# A minibinder for a cobalamin B12-binding domain protein from Pleosporales

The starting design is a 65-residue minibinder that lays a strand alongside a strand of its target, a cobalamin B12-binding domain-containing protein from Pleosporales, with helices covering the neighboring surface.

Target: MEQPRRGPFRLVTVNTAPERAKKVIGRMIEELDGHYKIDHVANCTKIDEVASTVREHQPEVLFSASMWTPEEVAKIHSIAKSERPVQHGPDAVVQYLLEVVPGLLDSIER

Starting design: MSERERRRRELRELLEAMARVFARRLGDAGARSRMPPEVLPDGRIAFLDVDYDEEFERELDRAAQ

Backbone model:
Amino acid sequence: MEQPRRGPFRLVTVNTAPERAKKVIGRMIEELDGHYKIDHVANCTKIDEVASTVREHQPEVLFSASMWTPEEVAKIHSIAKSERPVQHGPDAVVQYLLEVVPGLLDSIER
Amino acid sequence: MSERERRRRELRELLEAMARVFARRLGDAGARSRMPPEVLPDGRIAFLDVDYDEEFERELDRAAQ
């Protein structure tokens, strides 16, 4: 008995070449279609589009292409983290802090 | 297993499947993740950073025909 497809998962790309993003992601989605429902909902051609795009579409996956430097990737991730889908209420904030803070303490004390 | 943990596991499995598509197609064409796929602890978003180029696109076009 076949397992049901998982999803849907909304995916946003950050790619200065929208046609390349469409081609690459479209093919990936086709290869996974038997197991995953993936919606390519938007592409950002500039970093300053990331905040509004993530806020509007609330994607589960953010895919950054290779043209971005490590500093730009870190900026893209930081922006997306501030806009990502979050659990409702203060419990989500507390849980996030519990999961992040131990790693920060370890890096400081080394 | 909590719903948050199930969602996180689901996203991790998805990212691994996506990475395998790129690795299977173009391991020697430079289409591979610069960083391991990352799922945040809250399970709400995941990041995939794939290094690909024009050679990868040509492989996709060839495979589509």
């Amino acid at each position: 008995m076949e397992q049901p497809r998982r999803g849907p998962f909304r995916l946003v790309t950050v790619n200065t070449a929208p046609e390349r993003a469409k081609k690459v992601i479209g093919r990936m989605i086709e290869e996974l279609d038997g197991h995953y429902k993936i919606d390519h909902v938007a592409n950002c051609t500039k970093i300053d589009e990331v905040a509004s795009t993530v806020r509007e579409h609330q994607p589960e996956v953010l895919f950054s292409a290779s043209m971005w430097t490590p500093e730009e990737v870190a900026k893209i991730h930081s922006i997306a983290k501030s806009e990502r889908p979050v659990q409702h209420g203060p419990d989500a904030v507390v849980q996030y802090l519990l999961e992040v803070v131990p790693g920060l303490l370890d890096s400081i004390e080394r | 297993m909590s719903e948050r943990e199930r969602r996180r596991r689901e996203l991790r499995e998805l990212l691994e499947a996506m990475a395998r598509v790129f690795a299977r197609r173009l391991g020697d064409a430079g289409a591979r993740s610069r960083m391991p796929p990352e799922v945040l602890p809250d399970g709400r978003i995941a990041f995939l950073d794939v290094d690909y180029d024009e050679e990868f696109e040509r492989e996709l076009d060839r495979a589509a025909q």

The backbone of binder Ala46 and Leu48 hydrogen-bonds to target Glu60, Leu62 and Ser64. The binder's first helix rests on a hydrophobic patch including target Phe9, Met28, Tyr36 and Ile38, and its third helix lies near target Arg20, Val24 and Arg27.

All structures and binding effects here are computed estimates, not measurements. Each variant is compared with the working design, the best one up to that point. Mutations are always in the binder.

## Ile45→Met + Ala64→Phe

Ile45, on the binder's strand, touches target Arg84, while Ala64, in the third helix, has no stable contact. Relative to the starting design, this variant probably binds far better, and it becomes the working design. Met45 extends to target Val54 and Leu62, and Phe64 lies against target Val24 and Arg27. Both plausibly bury more hydrophobic surface, though their contributions cannot be separated.

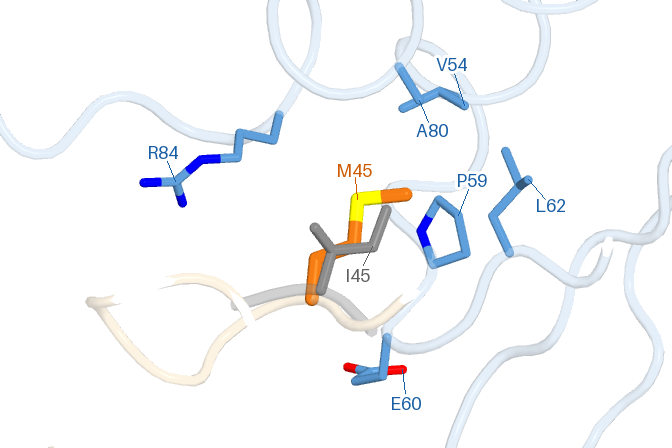
Ile45→Met near target Val54, Leu62 and Arg84, with the old side chain gray, the new one orange and target residues blue. The close-ups each come from a single predicted structure, whose polar contacts are dashed; a bond that most other predictions lack is treated as absent in the text.

## Asp49→His

Asp49, at the strand's end, hydrogen-bonds to target Ser64 and touches Val73. Following the mutation, predicted binding is essentially unaltered, and Asp49 stays. Histidine sits against the same residues without the hydrogen bond, suggesting that this bond is replaceable.

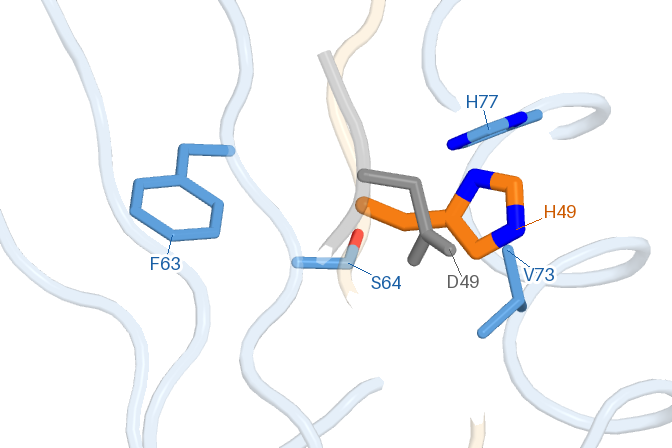
Asp49→His with target Ser64, Val73 and His77.

## Glu13→Gln + Leu14→Phe

In the first helix, Glu13 grazes target Arg6 and Tyr36, and Leu14 rests on target Phe9, Tyr36 and Ile38. The mutated binder is expected to bind about as before, so neither change is kept. Gln13 hydrogen-bonds to target Arg6 and Phe14 also reaches target Val61, but leucine may already cover this patch adequately.

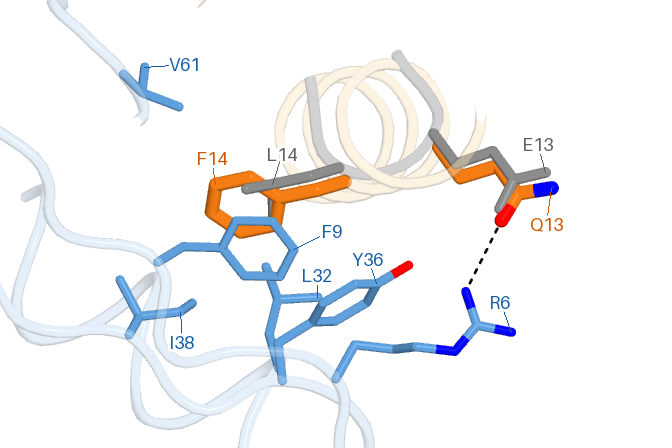
Glu13→Gln + Leu14→Phe with target Arg6, Phe9, Tyr36, Ile38 and Val61.

## Arg34→Phe + Tyr52→His

Both positions lie in binder loops. Arg34 hydrogen-bonds to the backbone of target Trp68 and touches Pro70, while Tyr52 contacts target Ala65 and Ser66. As modeled, the pair appears to enhance binding, and both mutations join the working design. Phe34 meets target Phe63, and His52 settles along target Met67, Trp68 and Thr69. The new aromatic pairing, a better fit to the target's loop, or both could be responsible.

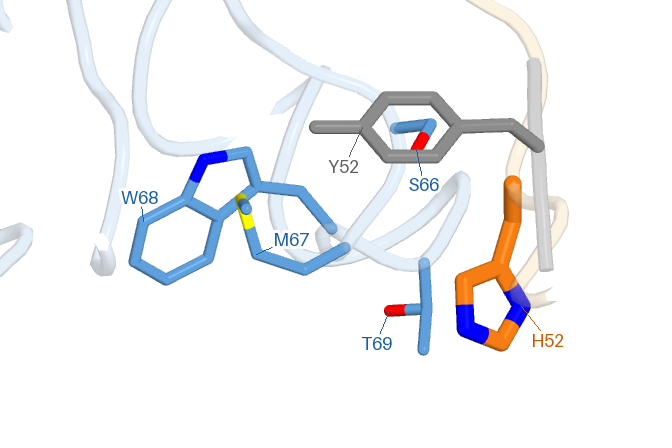
Tyr52→His with target Ser66, Met67, Trp68 and Thr69, the old binder overlaid on the new pose.

## His52→Glu

His52 lies along the target loop from Met67 to Thr69. Glutamate here makes for a binder of about the same predicted strength, and His52 stays. Glu52 still touches target Trp68 and Thr69, so the site seems not to need a ring.

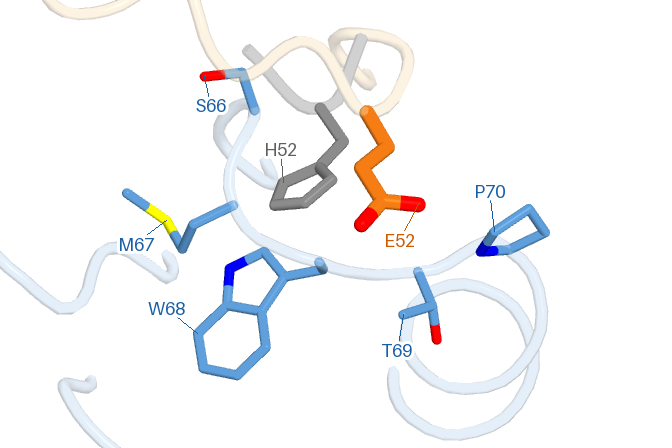
His52→Glu beside target Met67, Trp68 and Thr69.

## Leu14→Met

Leu14 covers target Phe9, Tyr36 and Ile38. For this variant, computed binding holds steady, and leucine is retained. Methionine contacts the same residues. Together with the Phe14 variant, this suggests that the patch accepts hydrophobic side chains of various shapes.

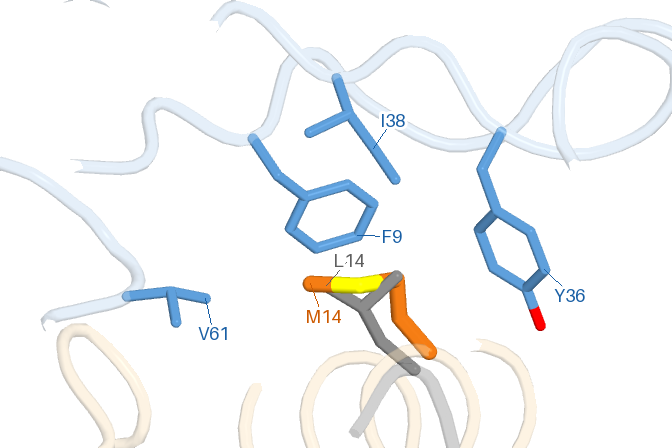
Leu14→Met with target Phe9, Tyr36, Ile38 and Val61.

## Met45→Tyr + Leu60→Ala

Met45 contacts target Val54, Leu62 and Arg84, while Leu60, in the third helix, only brushes target Arg20 and Val24. Relative to the working design, the variant probably binds about the same, and it is set aside. Tyr45 trades target Val54 and Leu62 for Pro59, Glu60 and Ala80, perhaps an even exchange. Position 60 had little contact to lose.

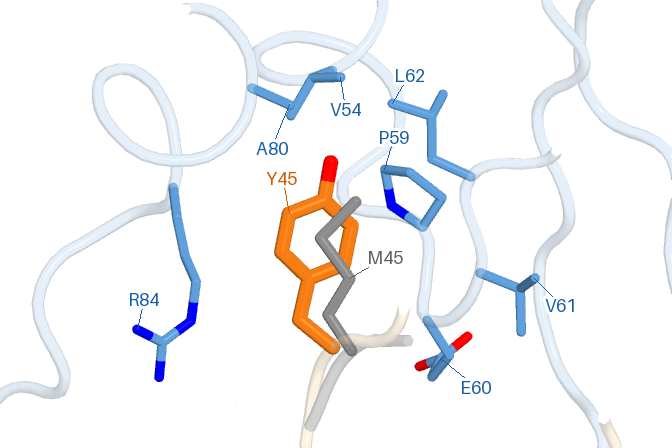
Met45→Tyr among target Val54, Pro59, Glu60, Leu62, Ala80 and Arg84.

## Leu11→Ala + Phe64→Gln

Leu11, in the first helix, touches target Phe9, and Phe64 lies against target Val24 and Arg27. Following these mutations, predicted binding is greatly reduced, and both are rejected. Ala11 has no lasting contact, and Gln64 only skims target Lys23 and Val24. The likely cause is lost hydrophobic packing at one or both sites.

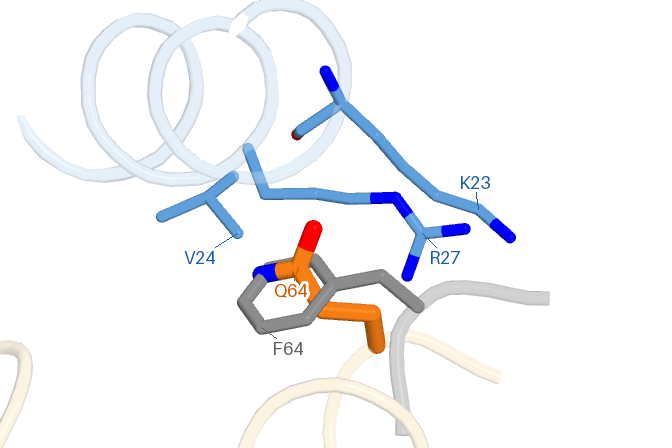
Phe64→Gln with target Lys23, Val24 and Arg27.

## Leu11→Asn

Here Leu11, which rests on target Phe9, changes alone. The binder is now expected to bind less readily, so leucine stays. Asn11 makes only glancing contact with target Phe9, Glu60 and Val61. Asparagine is close to leucine in size but polar, which suggests that this position needs a hydrophobic side chain.

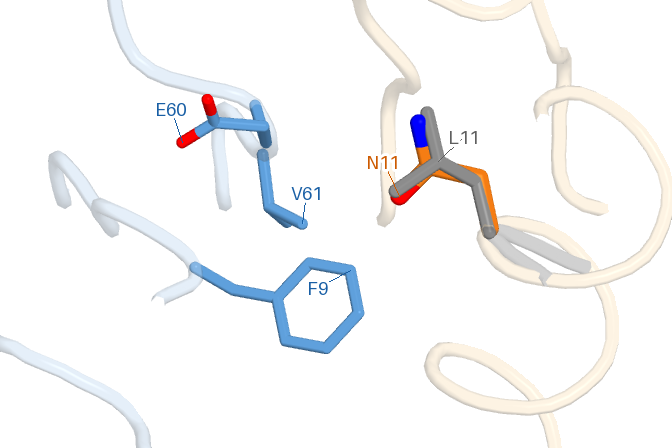
Leu11→Asn with target Phe9, Glu60 and Val61.

## Glu38→Ala + Asp49→Asn

Glu38, in a binder loop, forms a salt bridge with target Lys81. In the current model, Asp49 hydrogen-bonds to target Ser64 and His77 and touches Val73. The modeled pair appears to impair binding and is dropped. Ala38 loses the salt bridge, Asn49 keeps only the bond to target His77, and binder Val50 loses its backbone pairing with target Ser64. Since histidine was tolerated at position 49, the salt bridge is a reasonable suspect, but it is not tested alone.

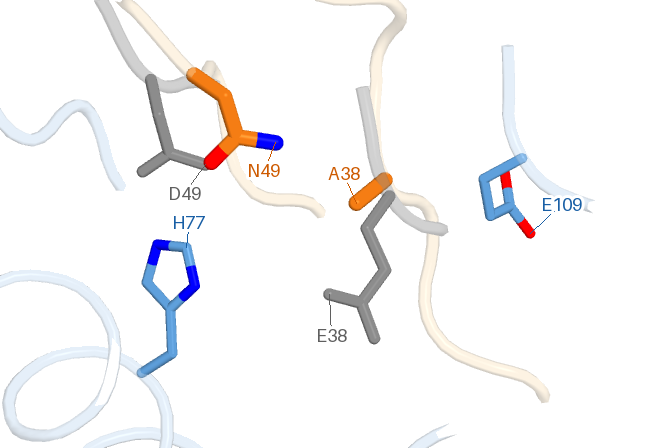
Glu38→Ala + Asp49→Asn with target His77 and Glu109, the old binder overlaid on the new pose.

## Ala17→Ser

Ala17, in the first helix, sits against target Tyr36. Serine makes for a binder that is predicted to be essentially unchanged, and alanine stays. Ser17 lightly touches target Leu32 and Tyr36, and is presumably small enough to fit with little disturbance.

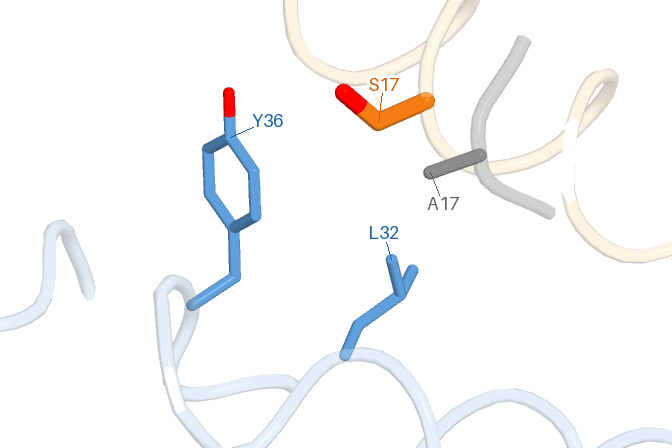
Ala17→Ser with target Leu32 and Tyr36.

## Ala17→Leu + Glu57→Ala

Ala17 touches target Tyr36, while Glu57, in the third helix, forms a salt bridge with target Arg20 and hydrogen bonds with Ser66. For this pair, computed binding is lower, and neither mutation is kept. Ala57 gives up those polar bonds. Leu17 gains target Leu32, but binder Leu14 loses target Ile38. Either the truncation at 57 or crowding at 17 could account for the decline.

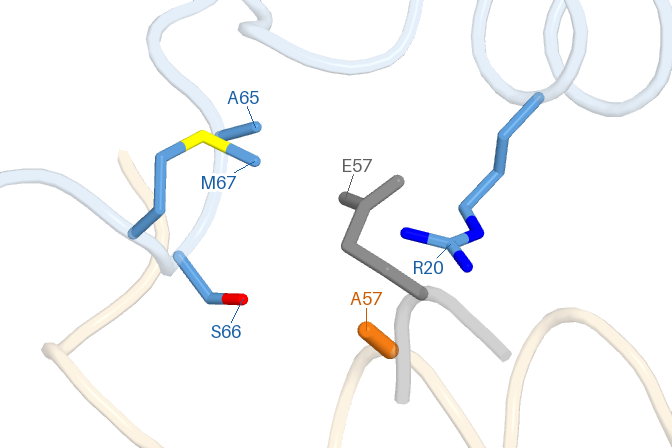
Glu57→Ala with target Arg20, Ala65, Ser66 and Met67.

## Phe47→Thr

Phe47 projects from the strand to contact target Leu62, His77, Ala80 and Lys81. Relative to the working design, the variant probably binds far worse, so phenylalanine stays. Thr47 reaches only target His77, and binder Met45 shifts off target Val54 and Leu62. Threonine generally suits strands, but it is evidently too small to fill this space between the target's strand and helix.

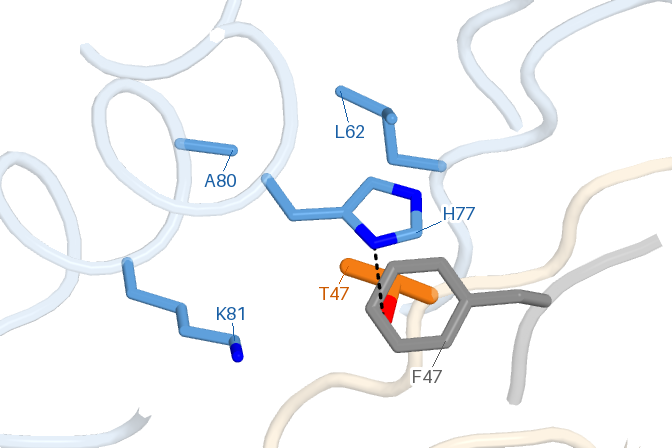
Phe47→Thr with target Leu62, His77, Ala80 and Lys81.

## Ser33→Ala + Pro37→Ala

Neither Ser33, in the second helix, nor Pro37, in the following loop, has a persistent contact with the target. After these mutations, predicted binding is reduced, and both are discarded. The alanines make no stable contact either, so direct interactions do not explain the result. Losing proline may loosen the loop that leads into the strand.

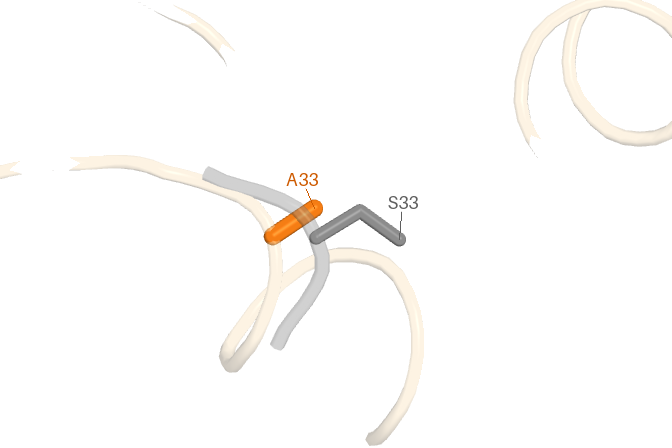
Ser33→Ala, with no target residue close enough to be drawn.

## Val50→Leu

Val50, just past the strand, touches target Phe63 and Ser66 and pairs its backbone with Ser64. The mutated binder is expected to bind more readily, and Leu50 enters the working design. Leucine preserves those interactions and also reaches target Ala65, while binder Met35 picks up target Val73. The longer side chain probably fills the space beside target Phe63 more completely.

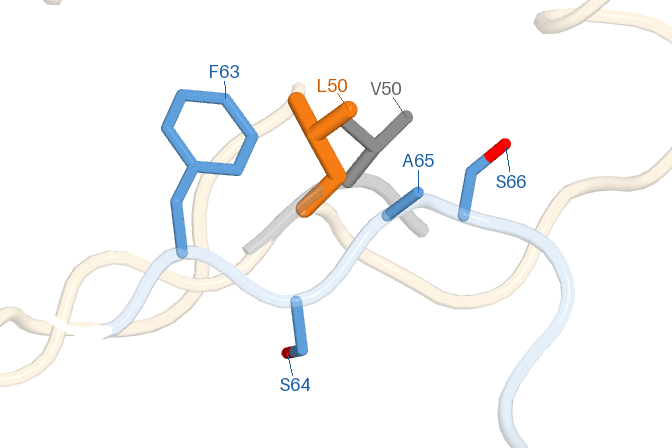
Val50→Leu with target Phe63, Ser64, Ala65 and Ser66.

## His52→Phe + Phe64→Ala

His52 lies along target Met67, Trp68 and Thr69, and Phe64 covers target Val24 and Arg27. In the model, this pair appears to impair binding severely, and it is rejected. Phe52 moves to a site lined by target Asn15, Arg20, Val24 and Phe63, while Ala64 hardly reaches target Arg27. Binder Phe34 also loses target Phe63. Both variants that remove Phe64 fall sharply, which implicates that ring, although each carries a second mutation.

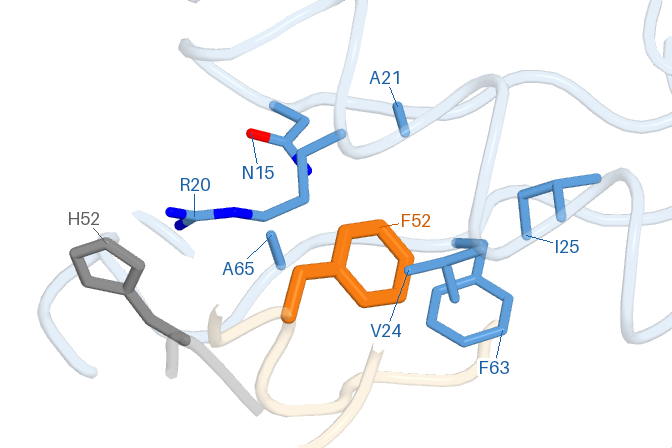
His52→Phe with target Asn15, Arg20, Val24 and Phe63, the old binder overlaid on the new pose.

## His52→Glu with Leu50 present

His52 still touches target Met67, Trp68 and Thr69, now with Leu50 nearby. Glutamate again makes for about the same predicted affinity, and histidine stays. Glu52 retains target Trp68 and Thr69, supporting the idea that different polar side chains can serve here.

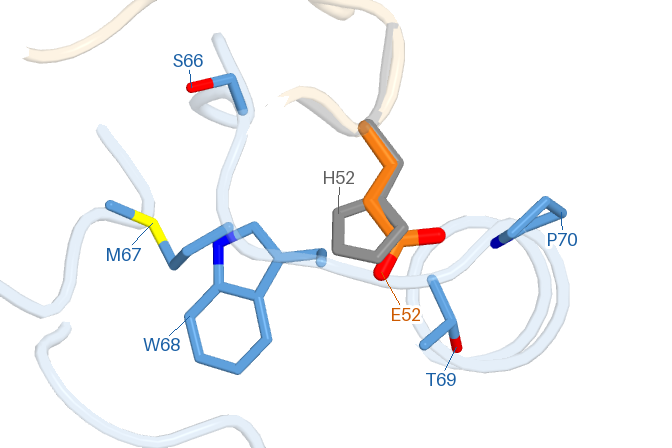
His52→Glu beside target Ser66, Met67, Trp68 and Thr69.

## Asp51→Gln + Glu57→Asn

Asp51, in a binder loop, just grazes target Ser66. Glu57 forms a salt bridge with target Arg20, hydrogen-bonds to Ser66 and touches Met67. For this pair, computed binding is steady, and the working design is unchanged. Gln51 remains peripheral, and Asn57 simply rests against target Arg20. The polar bonds of Glu57 therefore look dispensable, which weakens them as an explanation for the Ala17→Leu + Glu57→Ala result.

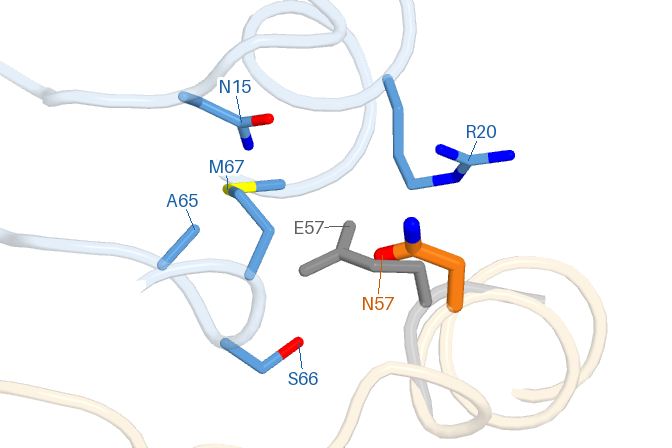
Glu57→Asn with target Arg20, Ser66 and Met67.

## The final design

The best design overall carries Arg34→Phe + Ile45→Met + Val50→Leu + Tyr52→His + Ala64→Phe. It is predicted to bind far better than the starting design, and its interface is modeled with confidence.

Final design: MSERERRRRELRELLEAMARVFARRLGDAGARSFMPPEVLPDGRMAFLDLDHDEEFERELDRAFQ

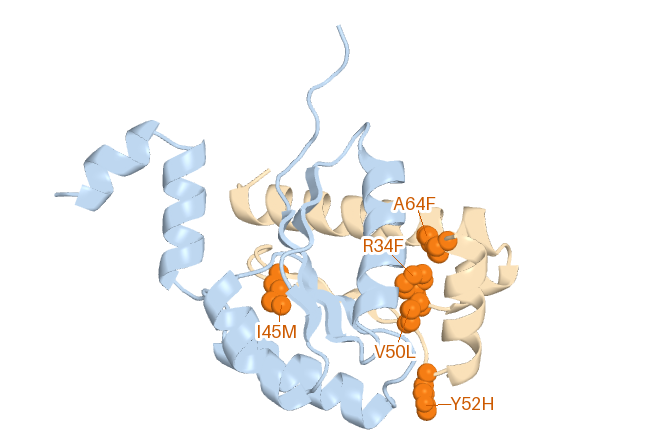
The final complex, with the target pale blue, the binder pale orange and side chains that differ from the start as orange spheres.

## What the target wants from a binder

The predictions favor a paired strand flanked by hydrophobic side chains. The backbone of binder residues 46, 48 and 50 bonds to target Glu60, Leu62 and Ser64. Single mutations support a large ring at binder position 47, between target Leu62 and His77, leucine over valine at 50, beside target Phe63, and a hydrophobic residue at 11, on target Phe9.

Paired mutations point to phenylalanine at binder position 64, over target Val24 and Arg27. With less certainty, they favor phenylalanine at 34, methionine or tyrosine at 45, and an acid at 38 facing target Lys81. Binder position 14 accepts several bulky hydrophobic residues, 17 accepts alanine or serine, 49 aspartate or histidine, and 52 histidine or glutamate.

The predictions argue against small or polar replacements at binder positions 11, 47 and 64, and for caution with Ser33 and Pro37, despite their lack of target contact. Extra contacts alone are an unreliable guide, since Phe52 touches more of the target in a variant predicted to bind far worse.